The binder, a nanobody, covered a largely helical surface of a carrier domain-containing protein from Streptomyces. This surface combined a hydrophobic patch, a run of acidic side chains with an adjoining loop, and a neighbouring helix bearing basic and aromatic residues.

Target sequence: MNTPEPAPSDTELRSWLRARVAHYAQLDAAAIDTTATLTTYGLDSVYALILCGDIEDHLGLALEPTVAWDHPTIDALAGHLEETLAQTSPSGESR

Starting binder sequence: QVQLQESGGGLVQAGGSLRLSCAASGTTISSYSVGWYRQAPGKERELVAGISKRGRALYADSVKGRFTISRDNAKNTVYLQMNSLKPEDTAVYYCAVATSLYELFGQDPPYWGQGTQVTVSS

The predicted pose of the binder on its target:
């Protein structure tokens, strides 16, 4: 009997972020390199704030509005968000 | 069904202020991101302000510093405070709701109000 697996949030989160970036850049999601800086795709400061707000809503977080500049690739941003979720999760209390 | 009703439009002199309200029924506004759009005759509809479910506000450059979007989830209402109005602000103003700011800026939100006219005289 397998132990319950956690929800596949890592893959879902990266796919979610790719879709947002792809739409803004007018590209297919498959064309988005998760290791490239977001500015490579021409994302401006307004869209970075849109992304910040939608992440906050999606994950139930409060984020600095600079989060997409501070973590400027999809991989870095996803990693930061997963770390932030672990710190704020009720089941993930510090110990 | 989601229903949105705008109010607060009217005729105002340049430099004046108006406060638009967008009251929701048939749903809880806190479940949505909300945008205010405007459309002048012969122009494309444009987003002027958006607010996320958790309250992050964004503005078009043309209204930054003059307009403020806010939400009052207890009253199931979103507001647009419009100060220092210019004749160029003359338009029909619509509120719309979407599940994300991304959908608002895509200009295809699933639910719209009927609009309220704002006319700014010189």
């Amino acid at each position: 009997m397998n132990t319950p697996e956690p929800a596949p949030s890592d893959t879902e989160l990266r796919s979610w972020l790719r879709a947002r970036v792809a739409h803004y850049a007018q590209l297919d999601a498959a064309a988005i390199d998760t290791t490239a800086t977001l500015t490579t795709y021409g994302l401006d400061s307004v869209y970075a704030l849109i992304l910040c707000g939608d992440i906050e809503d999606h994950l139930g977080l409060a984020l600095e509005p600079t989060v997409a500049w501070d973590h400027p690739t999809i991989d870095a941003l996803a990693g930061h968000l997963e770390e932030t979720l672990a710190q704020t999760s009720p089941s993930g209390e510090s110990r | 069904q989601v229903q949105l009703q705008e109010s607060g439009g009217g005729l105002v002199q340049a430099g004046g202020s108006l406060r638009l309200s967008c009251a929701a029924s048939g749903t809880t506004i806190s479940s949505y991101s909300v945008g205010w759009y405007r459309q002048a005759p012969g122009k494309e509809r444009e987003l002027v302000a958006g607010i996320s479910k958790r309250g992050r506000a964004l503005y078009a450059d043309s209204v930054k510093g003059r307009f403020t979007i806010s939400r009052d989830n207890a009253k199931n209402t979103v507001y647009l405070q419009m100060n220092s109005l210019k004749p160029e602000d003359t338009a029909v103003y619509y509120c719309a709701v979407a599940t994300s700011l991304y959908e608002l800026f895509g200009q295809d939100p699933p639910y719209w109000g009927q609009g309220t006219q704002v006319t700014v005289s010189s």

Residues are numbered sequentially along each chain, not by an antibody scheme. At the start, the binder's CDR2 loop lay along the target helix carrying I50, G53, E56 and D57 and reached the loop from G60 to P65. CDR3 met the same helix around I50 and D54 and extended to target R20 and H23. All structures and changes in binding described here were predicted by computation, and none was measured.

## Mutant 1: R54L

Following R54L, the complex showed essentially unchanged predicted binding. In CDR2, leucine kept the backbone hydrogen bond to target D57 and the packing against D57 and G60. Arginine's contact with target E56 and hydrogen bond to the L61 backbone were lost, and so appeared dispensable. The starting design remained the running best.

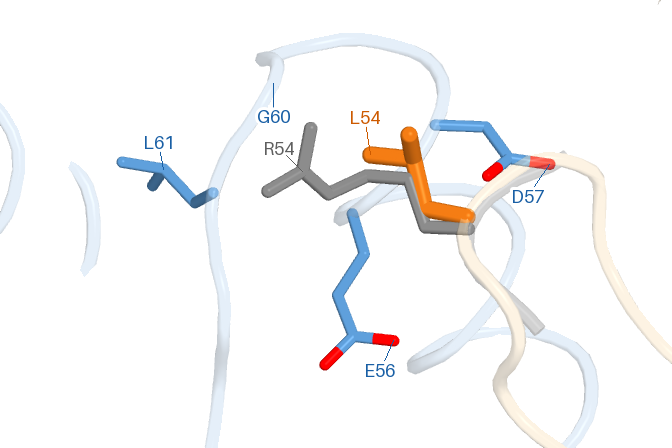
R54L, with the old side chain in gray, the new one in orange, and target E56, D57, G60 and L61 in blue. Throughout, dashed lines are the polar contacts of just the one model drawn; the description keeps to bonds found in a majority of the models.

## Mutant 2: S52Y

The S52Y replacement sharply lowered predicted affinity. This CDR2 serine only grazed target G53 and D57, and the mutant could not be placed reliably on the target. There was probably too little room for an aromatic ring so close to the helix.

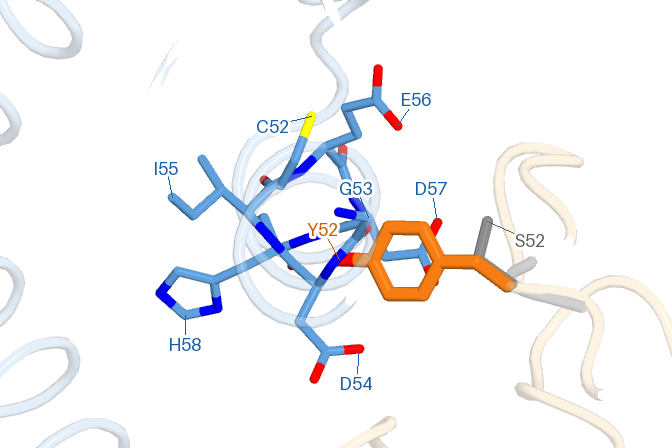
S52Y, laid onto the earlier design's pose, beside target C52 through H58.

## Mutant 3: R54G

Variant R54G behaved as a weaker binder in the model. Glycine retained the backbone hydrogen bond to target D57 but none of the packing, and binder Y102 lost its hydrogen bond to target H23. Since leucine had been tolerated, the position seemed to need a side chain covering D57 and G60 more than a positive charge.

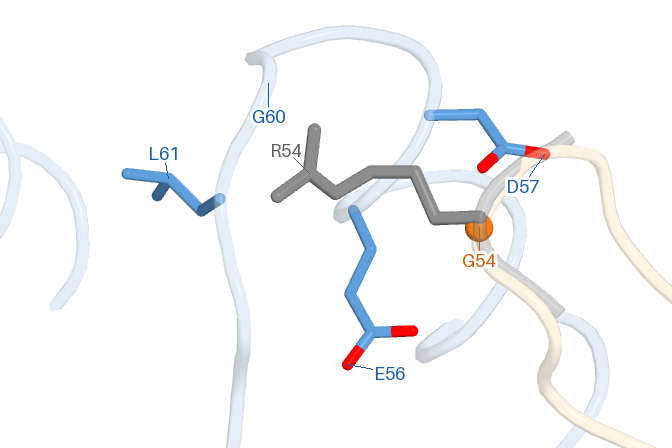
R54G with target E56, D57, G60 and L61.

## Mutant 4: Y102N

For the Y102N variant, the interface was predicted to bind better. In CDR3, asparagine kept the backbone hydrogen bond to target D54 and still rested against H23, but gave up tyrosine's hydrogen bond to H23 and contact with R20. These contacts did not explain the gain. Y102N was carried forward in the running best.

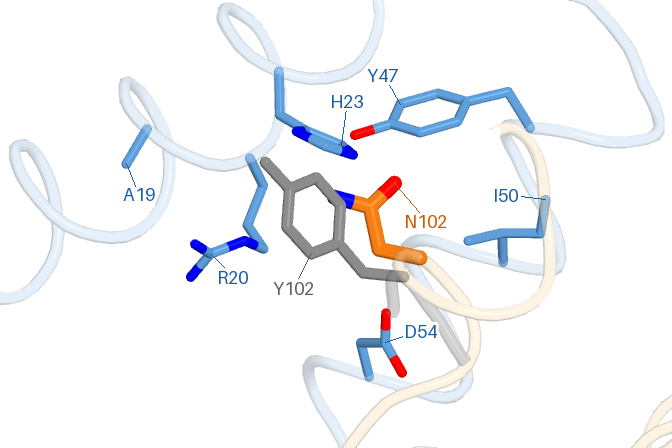
Y102N among target R20, H23, Y47, I50 and D54.

## Mutant 5: L58R

L58R rendered the binder far less potent in predicted binding. The CDR2 leucine had lain against target I50, and no dependable binding arrangement emerged with arginine. A long, charged side chain was probably a poor match for this hydrophobic patch.

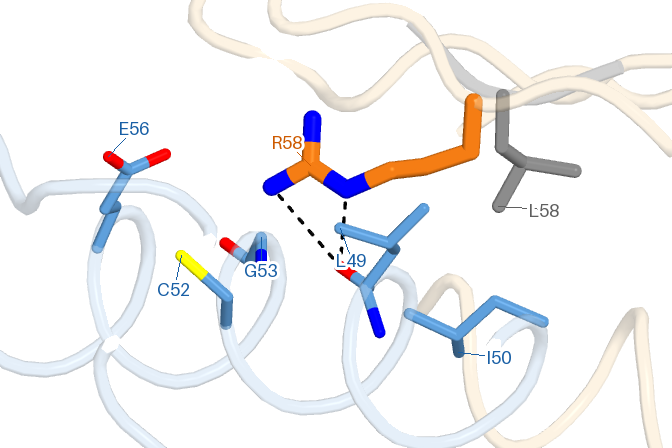
L58R near target L49, I50, C52, G53 and E56.

## Mutant 6: D108G

The model suggested that D108G left affinity about where it was. Neither residue at this CDR3 position touched the target consistently. Binder N102 gained a contact with target Y24 to no evident benefit, and the replacement was not kept.

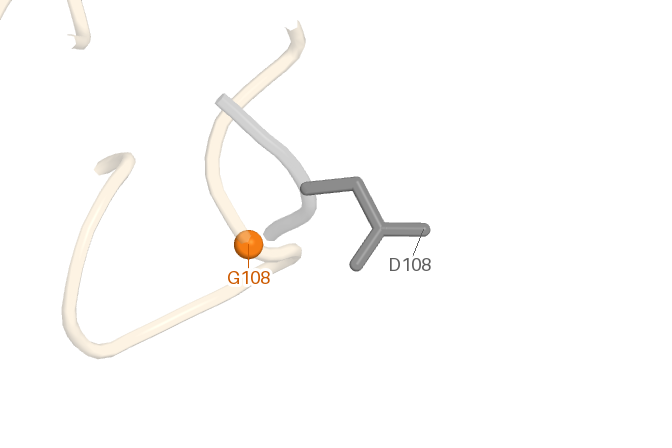
D108G, with no target residue close enough to be drawn.

## Mutant 7: R56Y

Following R56Y, the complex showed severely impaired predicted binding. The CDR2 arginine had formed a salt bridge with target E56 and a hydrogen bond to the L63 backbone. Tyrosine instead lay against target L49, C52 and G53 and bonded to the L49 backbone, while binder L101 lost contact with target I50. The new contacts apparently could not replace arginine's charge pairing and hold on the loop.

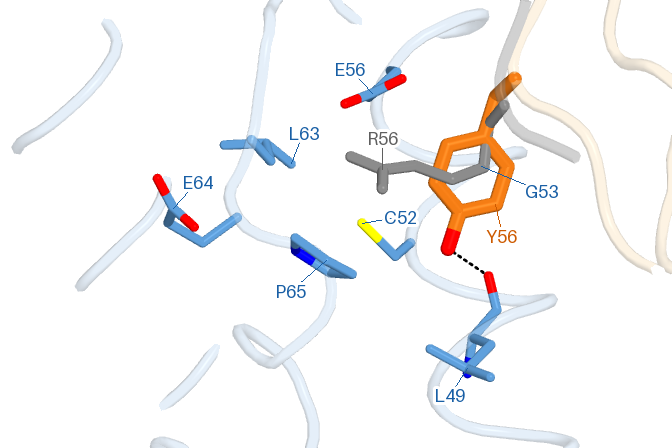
R56Y with target L49, C52, G53, E56, L63 and P65.

## Mutant 8: S52K/L101N/F105G

Together, S52K/L101N/F105G greatly lowered computed affinity, and the bound position became uncertain. In CDR3, L101 had covered target I50, G53 and D54, and F105 had covered Y24, V46 and I50. Stripping away this hydrophobic cover, or crowding the helix with lysine at binder position 52, could have been responsible, but the effects were not separated.

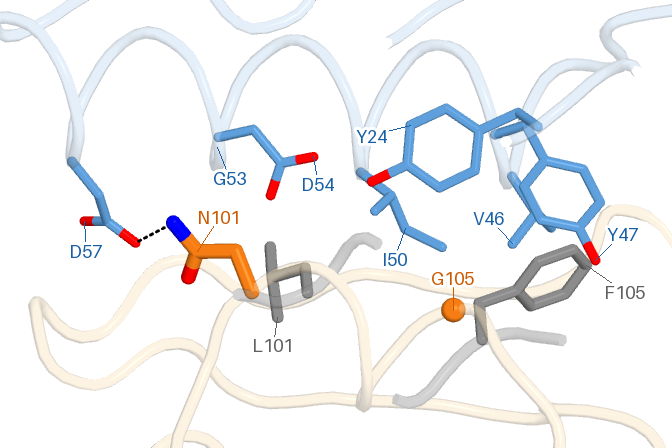
L101N and F105G with target Y24, V46, I50, G53 and D54.

## Mutant 9: R56I/N102Y/Q107G

Variant R56I/N102Y/Q107G was modelled as a badly compromised binder, with no well-defined placement. It removed the arginine that paired with target E56, reversed the favourable Y102N, and deleted a CDR3 glutamine side chain at a position that hydrogen-bonded to target H23. Any of these may have contributed.

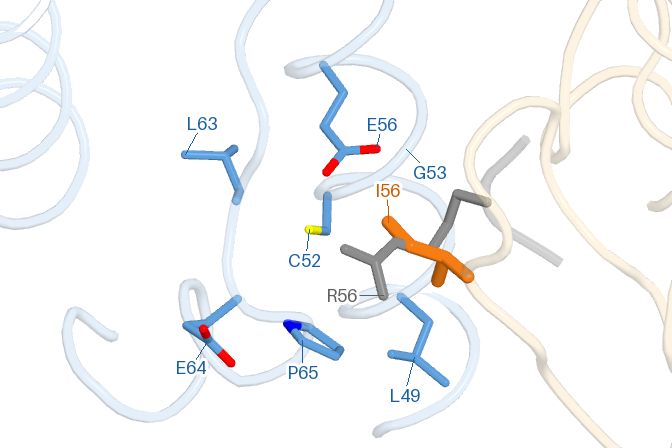
R56I with target G53, E56, L63 and P65.

## Mutant 10: L101G

For the L101G variant, the interface was predicted to bind far worse, and no trustworthy complex emerged. Leucine had sat against target I50, G53 and D54, with its backbone hydrogen-bonded to D54. A glycine such as target G53 leaves a shallow hollow on a helix, which the leucine probably filled.

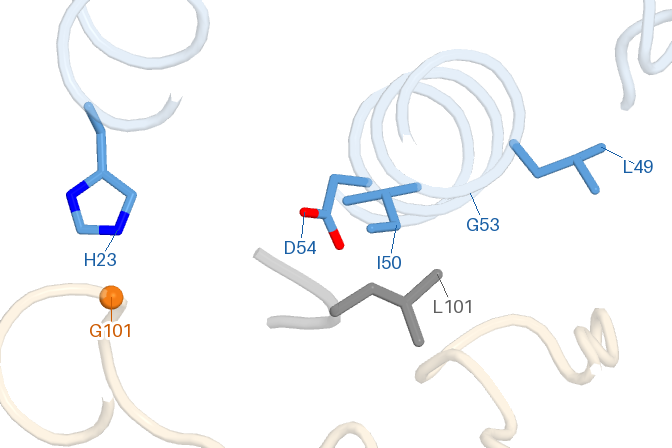
L101G, laid onto the earlier design's pose, with target I50, G53 and D54.

## Mutant 11: N102Q

N102Q made the binder more potent in predicted binding. Glutamine kept the backbone hydrogen bond to target D54, added hydrogen bonds to H23, Y47 and the R20 backbone, and packed against R20 and Y47. Binder S100 also gained a hydrogen bond to R20. The extra methylene probably let the amide reach partners on both helices. This mutant became the running best.

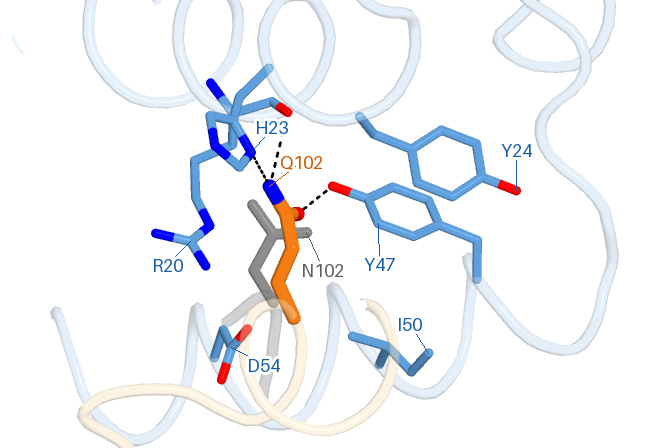
N102Q among target R20, H23, Y24, Y47 and D54.

## Mutant 12: K53R

According to the model, K53R left affinity roughly as before. Both basic residues at this CDR2 position lay against target D57 and made a backbone hydrogen bond to it, consistent with a conservative exchange. The running best was unchanged.

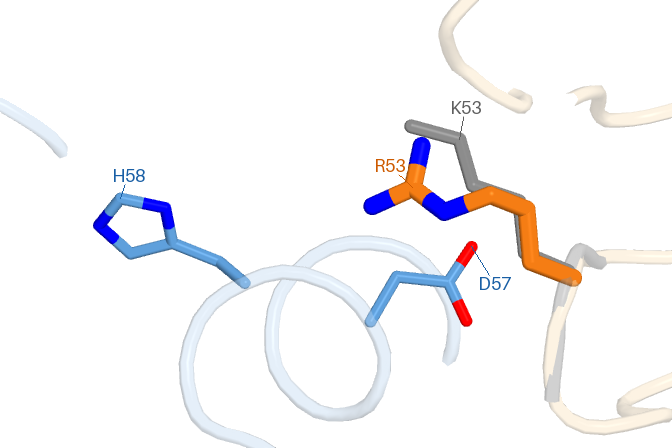
K53R beside target D57 and H58.

## Mutant 13: K53R/G106R/P110D

Following K53R/G106R/P110D, the complex showed improved predicted binding. Binder R53 now added a salt bridge to target D57 and a hydrogen bond to its backbone. In CDR3, where glycine had made no lasting contact, R106 bonded to the backbones of target H23 and Y24 and lay against Y24 and Q26. Binder Q102 and F105 also gained contact with Y24, whereas CDR3 position 110 stayed off the interface.

Arginine suits the exposed carbonyls at the end of a helix, and K53R alone had been neutral, so R106 was a plausible contributor, although no mutant isolated it. All three replacements were carried forward.

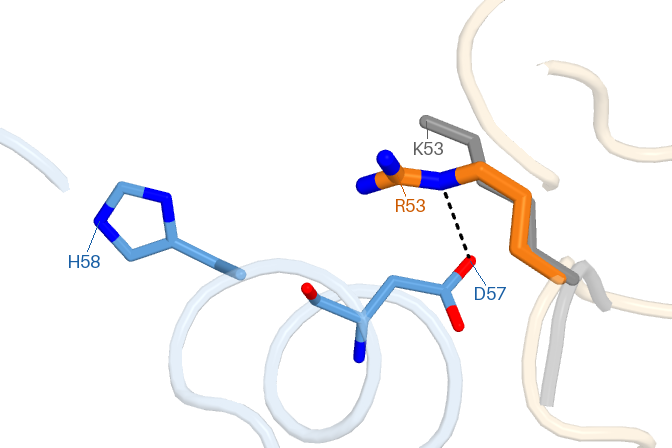
The K53R replacement with target D57 and H58.

## Mutant 14: S52P/R54Q/R56S

The combination S52P/R54Q/R56S cut predicted affinity steeply and left the binding mode unresolved. Serine was presumably too short to replace binder R56 at target E56 and L63, and proline may have distorted CDR2. The share of each replacement, including R54Q, remained unknown.

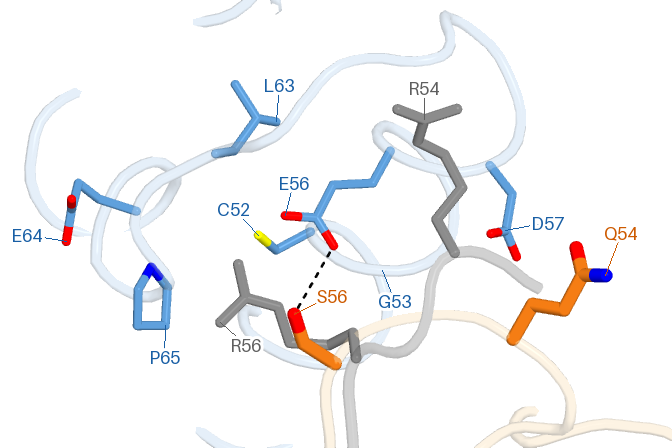
R56S and R54Q with target G53, E56, D57, L63 and P65.

## Mutant 15: R54G/R56M/Q102Y

Variant R54G/R56M/Q102Y behaved as a much poorer binder in the model. Binder G54 scarcely reached target D57, and M56 kept packing but lost the links to target E56 and L63. Binder Y102 lay against target H23, Y24, Y47 and I50 without any of glutamine's hydrogen bonds, and binder R53, S100 and L101 also lost contacts. Nonpolar packing seemed unable to offset the combined loss of polar interactions.

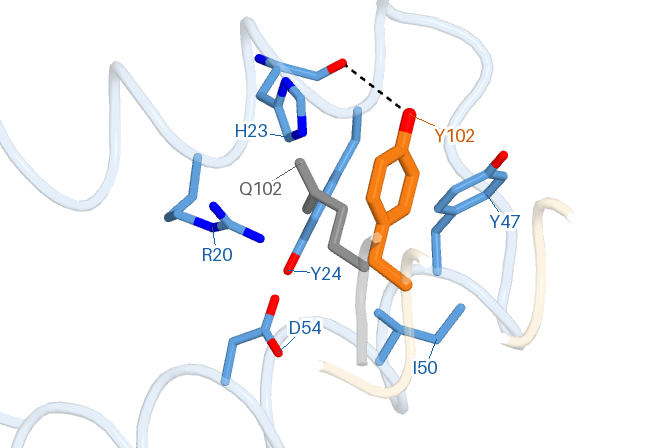
Q102Y among target R20, H23, Y24, Y47, I50 and D54.

## Mutant 16: F105Y

For the F105Y variant, the interface was expected to bind about as well as before. The ring stayed on target V46 and I50 but lost contact with Y24, suggesting that covering the aliphatic pair mattered more. Phenylalanine was retained.

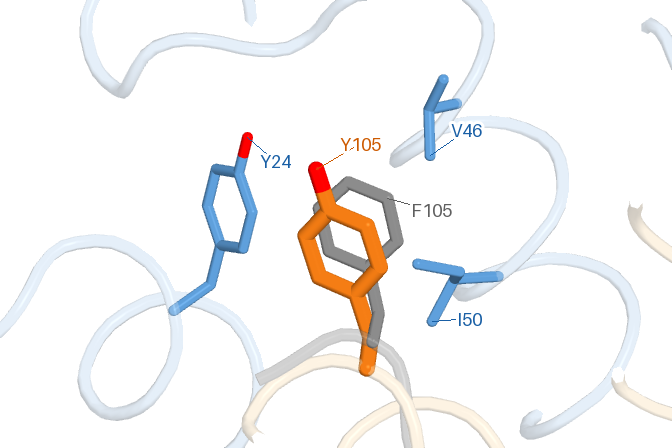
F105Y with target Y24, V46 and I50.

## Mutant 17: R56F/S100D/R106K

R56F/S100D/R106K rendered the binder less potent in predicted binding. Binder F56 packed against target L49, C52, G53 and P65 but lacked arginine's polar links. In CDR3, D100 formed a salt bridge with target R20 yet sat near the like-charged D54, and K106 lost the Y24 backbone bond and the Q26 contact. The losses apparently outweighed the new salt bridge, though no single replacement could be blamed.

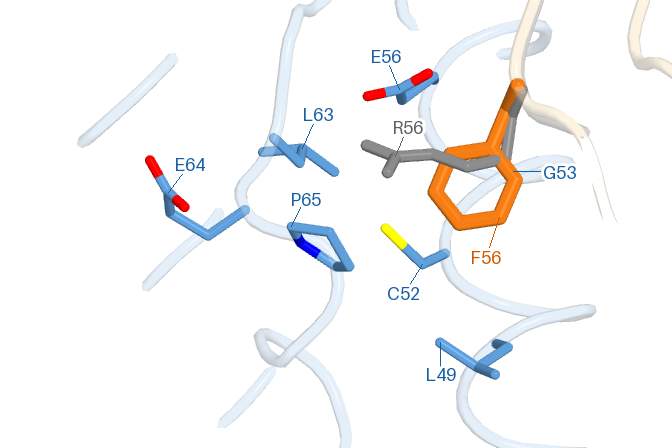
R56F with target L49, C52, G53, E56 and P65.

## Mutant 18: D108G

The model suggested that D108G, now made in the newer running best, again left affinity about where it was. The position still made no stable target contact. Binder Q107 gained a hydrogen bond and packing with target H23, while F105 lost contact with target Y24. The replacement was not kept.

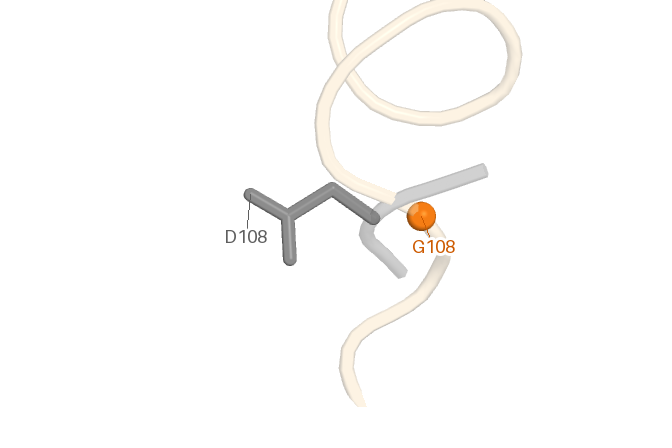
D108G, with no target residue near enough to appear.

## Mutant 19: T99S

Following T99S, the complex showed practically unchanged predicted binding. Neither threonine nor serine at this CDR3 position engaged the target steadily, so the methyl group seemed to matter little. Threonine was retained.

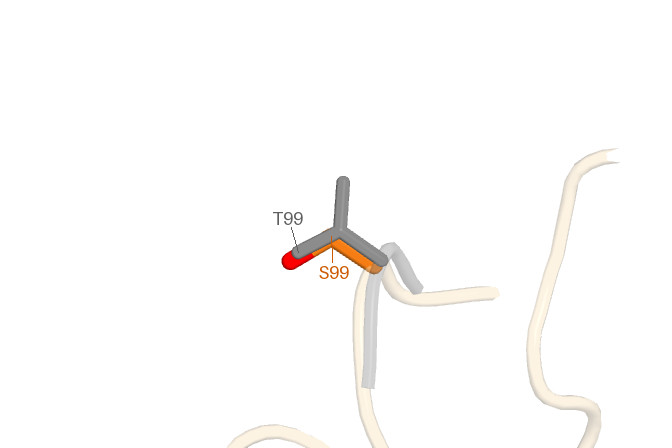
T99S, with no target residue close enough to be drawn.

## The resulting design and the target's preferences

The best design overall was mutant 13, which differed from the start by K53R/Y102Q/G106R/P110D. It was predicted to bind far better than the starting design, with a confidently modelled interface.

Final binder sequence: QVQLQESGGGLVQAGGSLRLSCAASGTTISSYSVGWYRQAPGKERELVAGISRRGRALYADSVKGRFTISRDNAKNTVYLQMNSLKPEDTAVYYCAVATSLQELFRQDPDYWGQGTQVTVSS

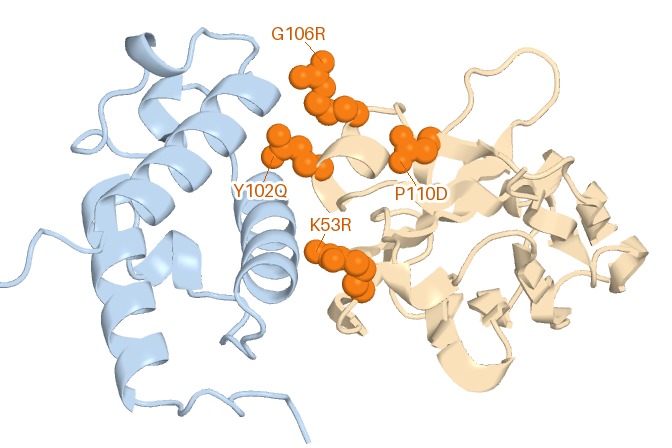
The whole final complex, with the target in pale blue, the binder in pale orange, and the side chains that differ from the start as orange spheres.

Along the target's acidic edge, the predictions favoured arginine at binder position 56, pairing with target E56 and bonding to the L63 backbone. Every mutant lacking it fared worse, although only R56Y tested it alone. Near target D57, binder position 53 accepted lysine or arginine, and position 54 accepted arginine or leucine but not glycine. Over the hydrophobic patch around target I50, the predictions favoured leucines at binder positions 58 and 101 and an aromatic ring at 105.

Toward target R20, H23 and Y47, the predicted preference at binder position 102 was glutamine over asparagine, and asparagine over tyrosine. Binder S100 and E103 supplied a hydrogen bond and a salt bridge to target R20, and R106, favoured as part of a combination, reached the backbone of target H23 and Y24. The replacements tried at binder positions 99 and 108 made little difference. The predictions argued against bulk at binder position 52, a charged side chain such as arginine at 58, glycine at 54 or 101, and trading the polar links of R56 for packing alone.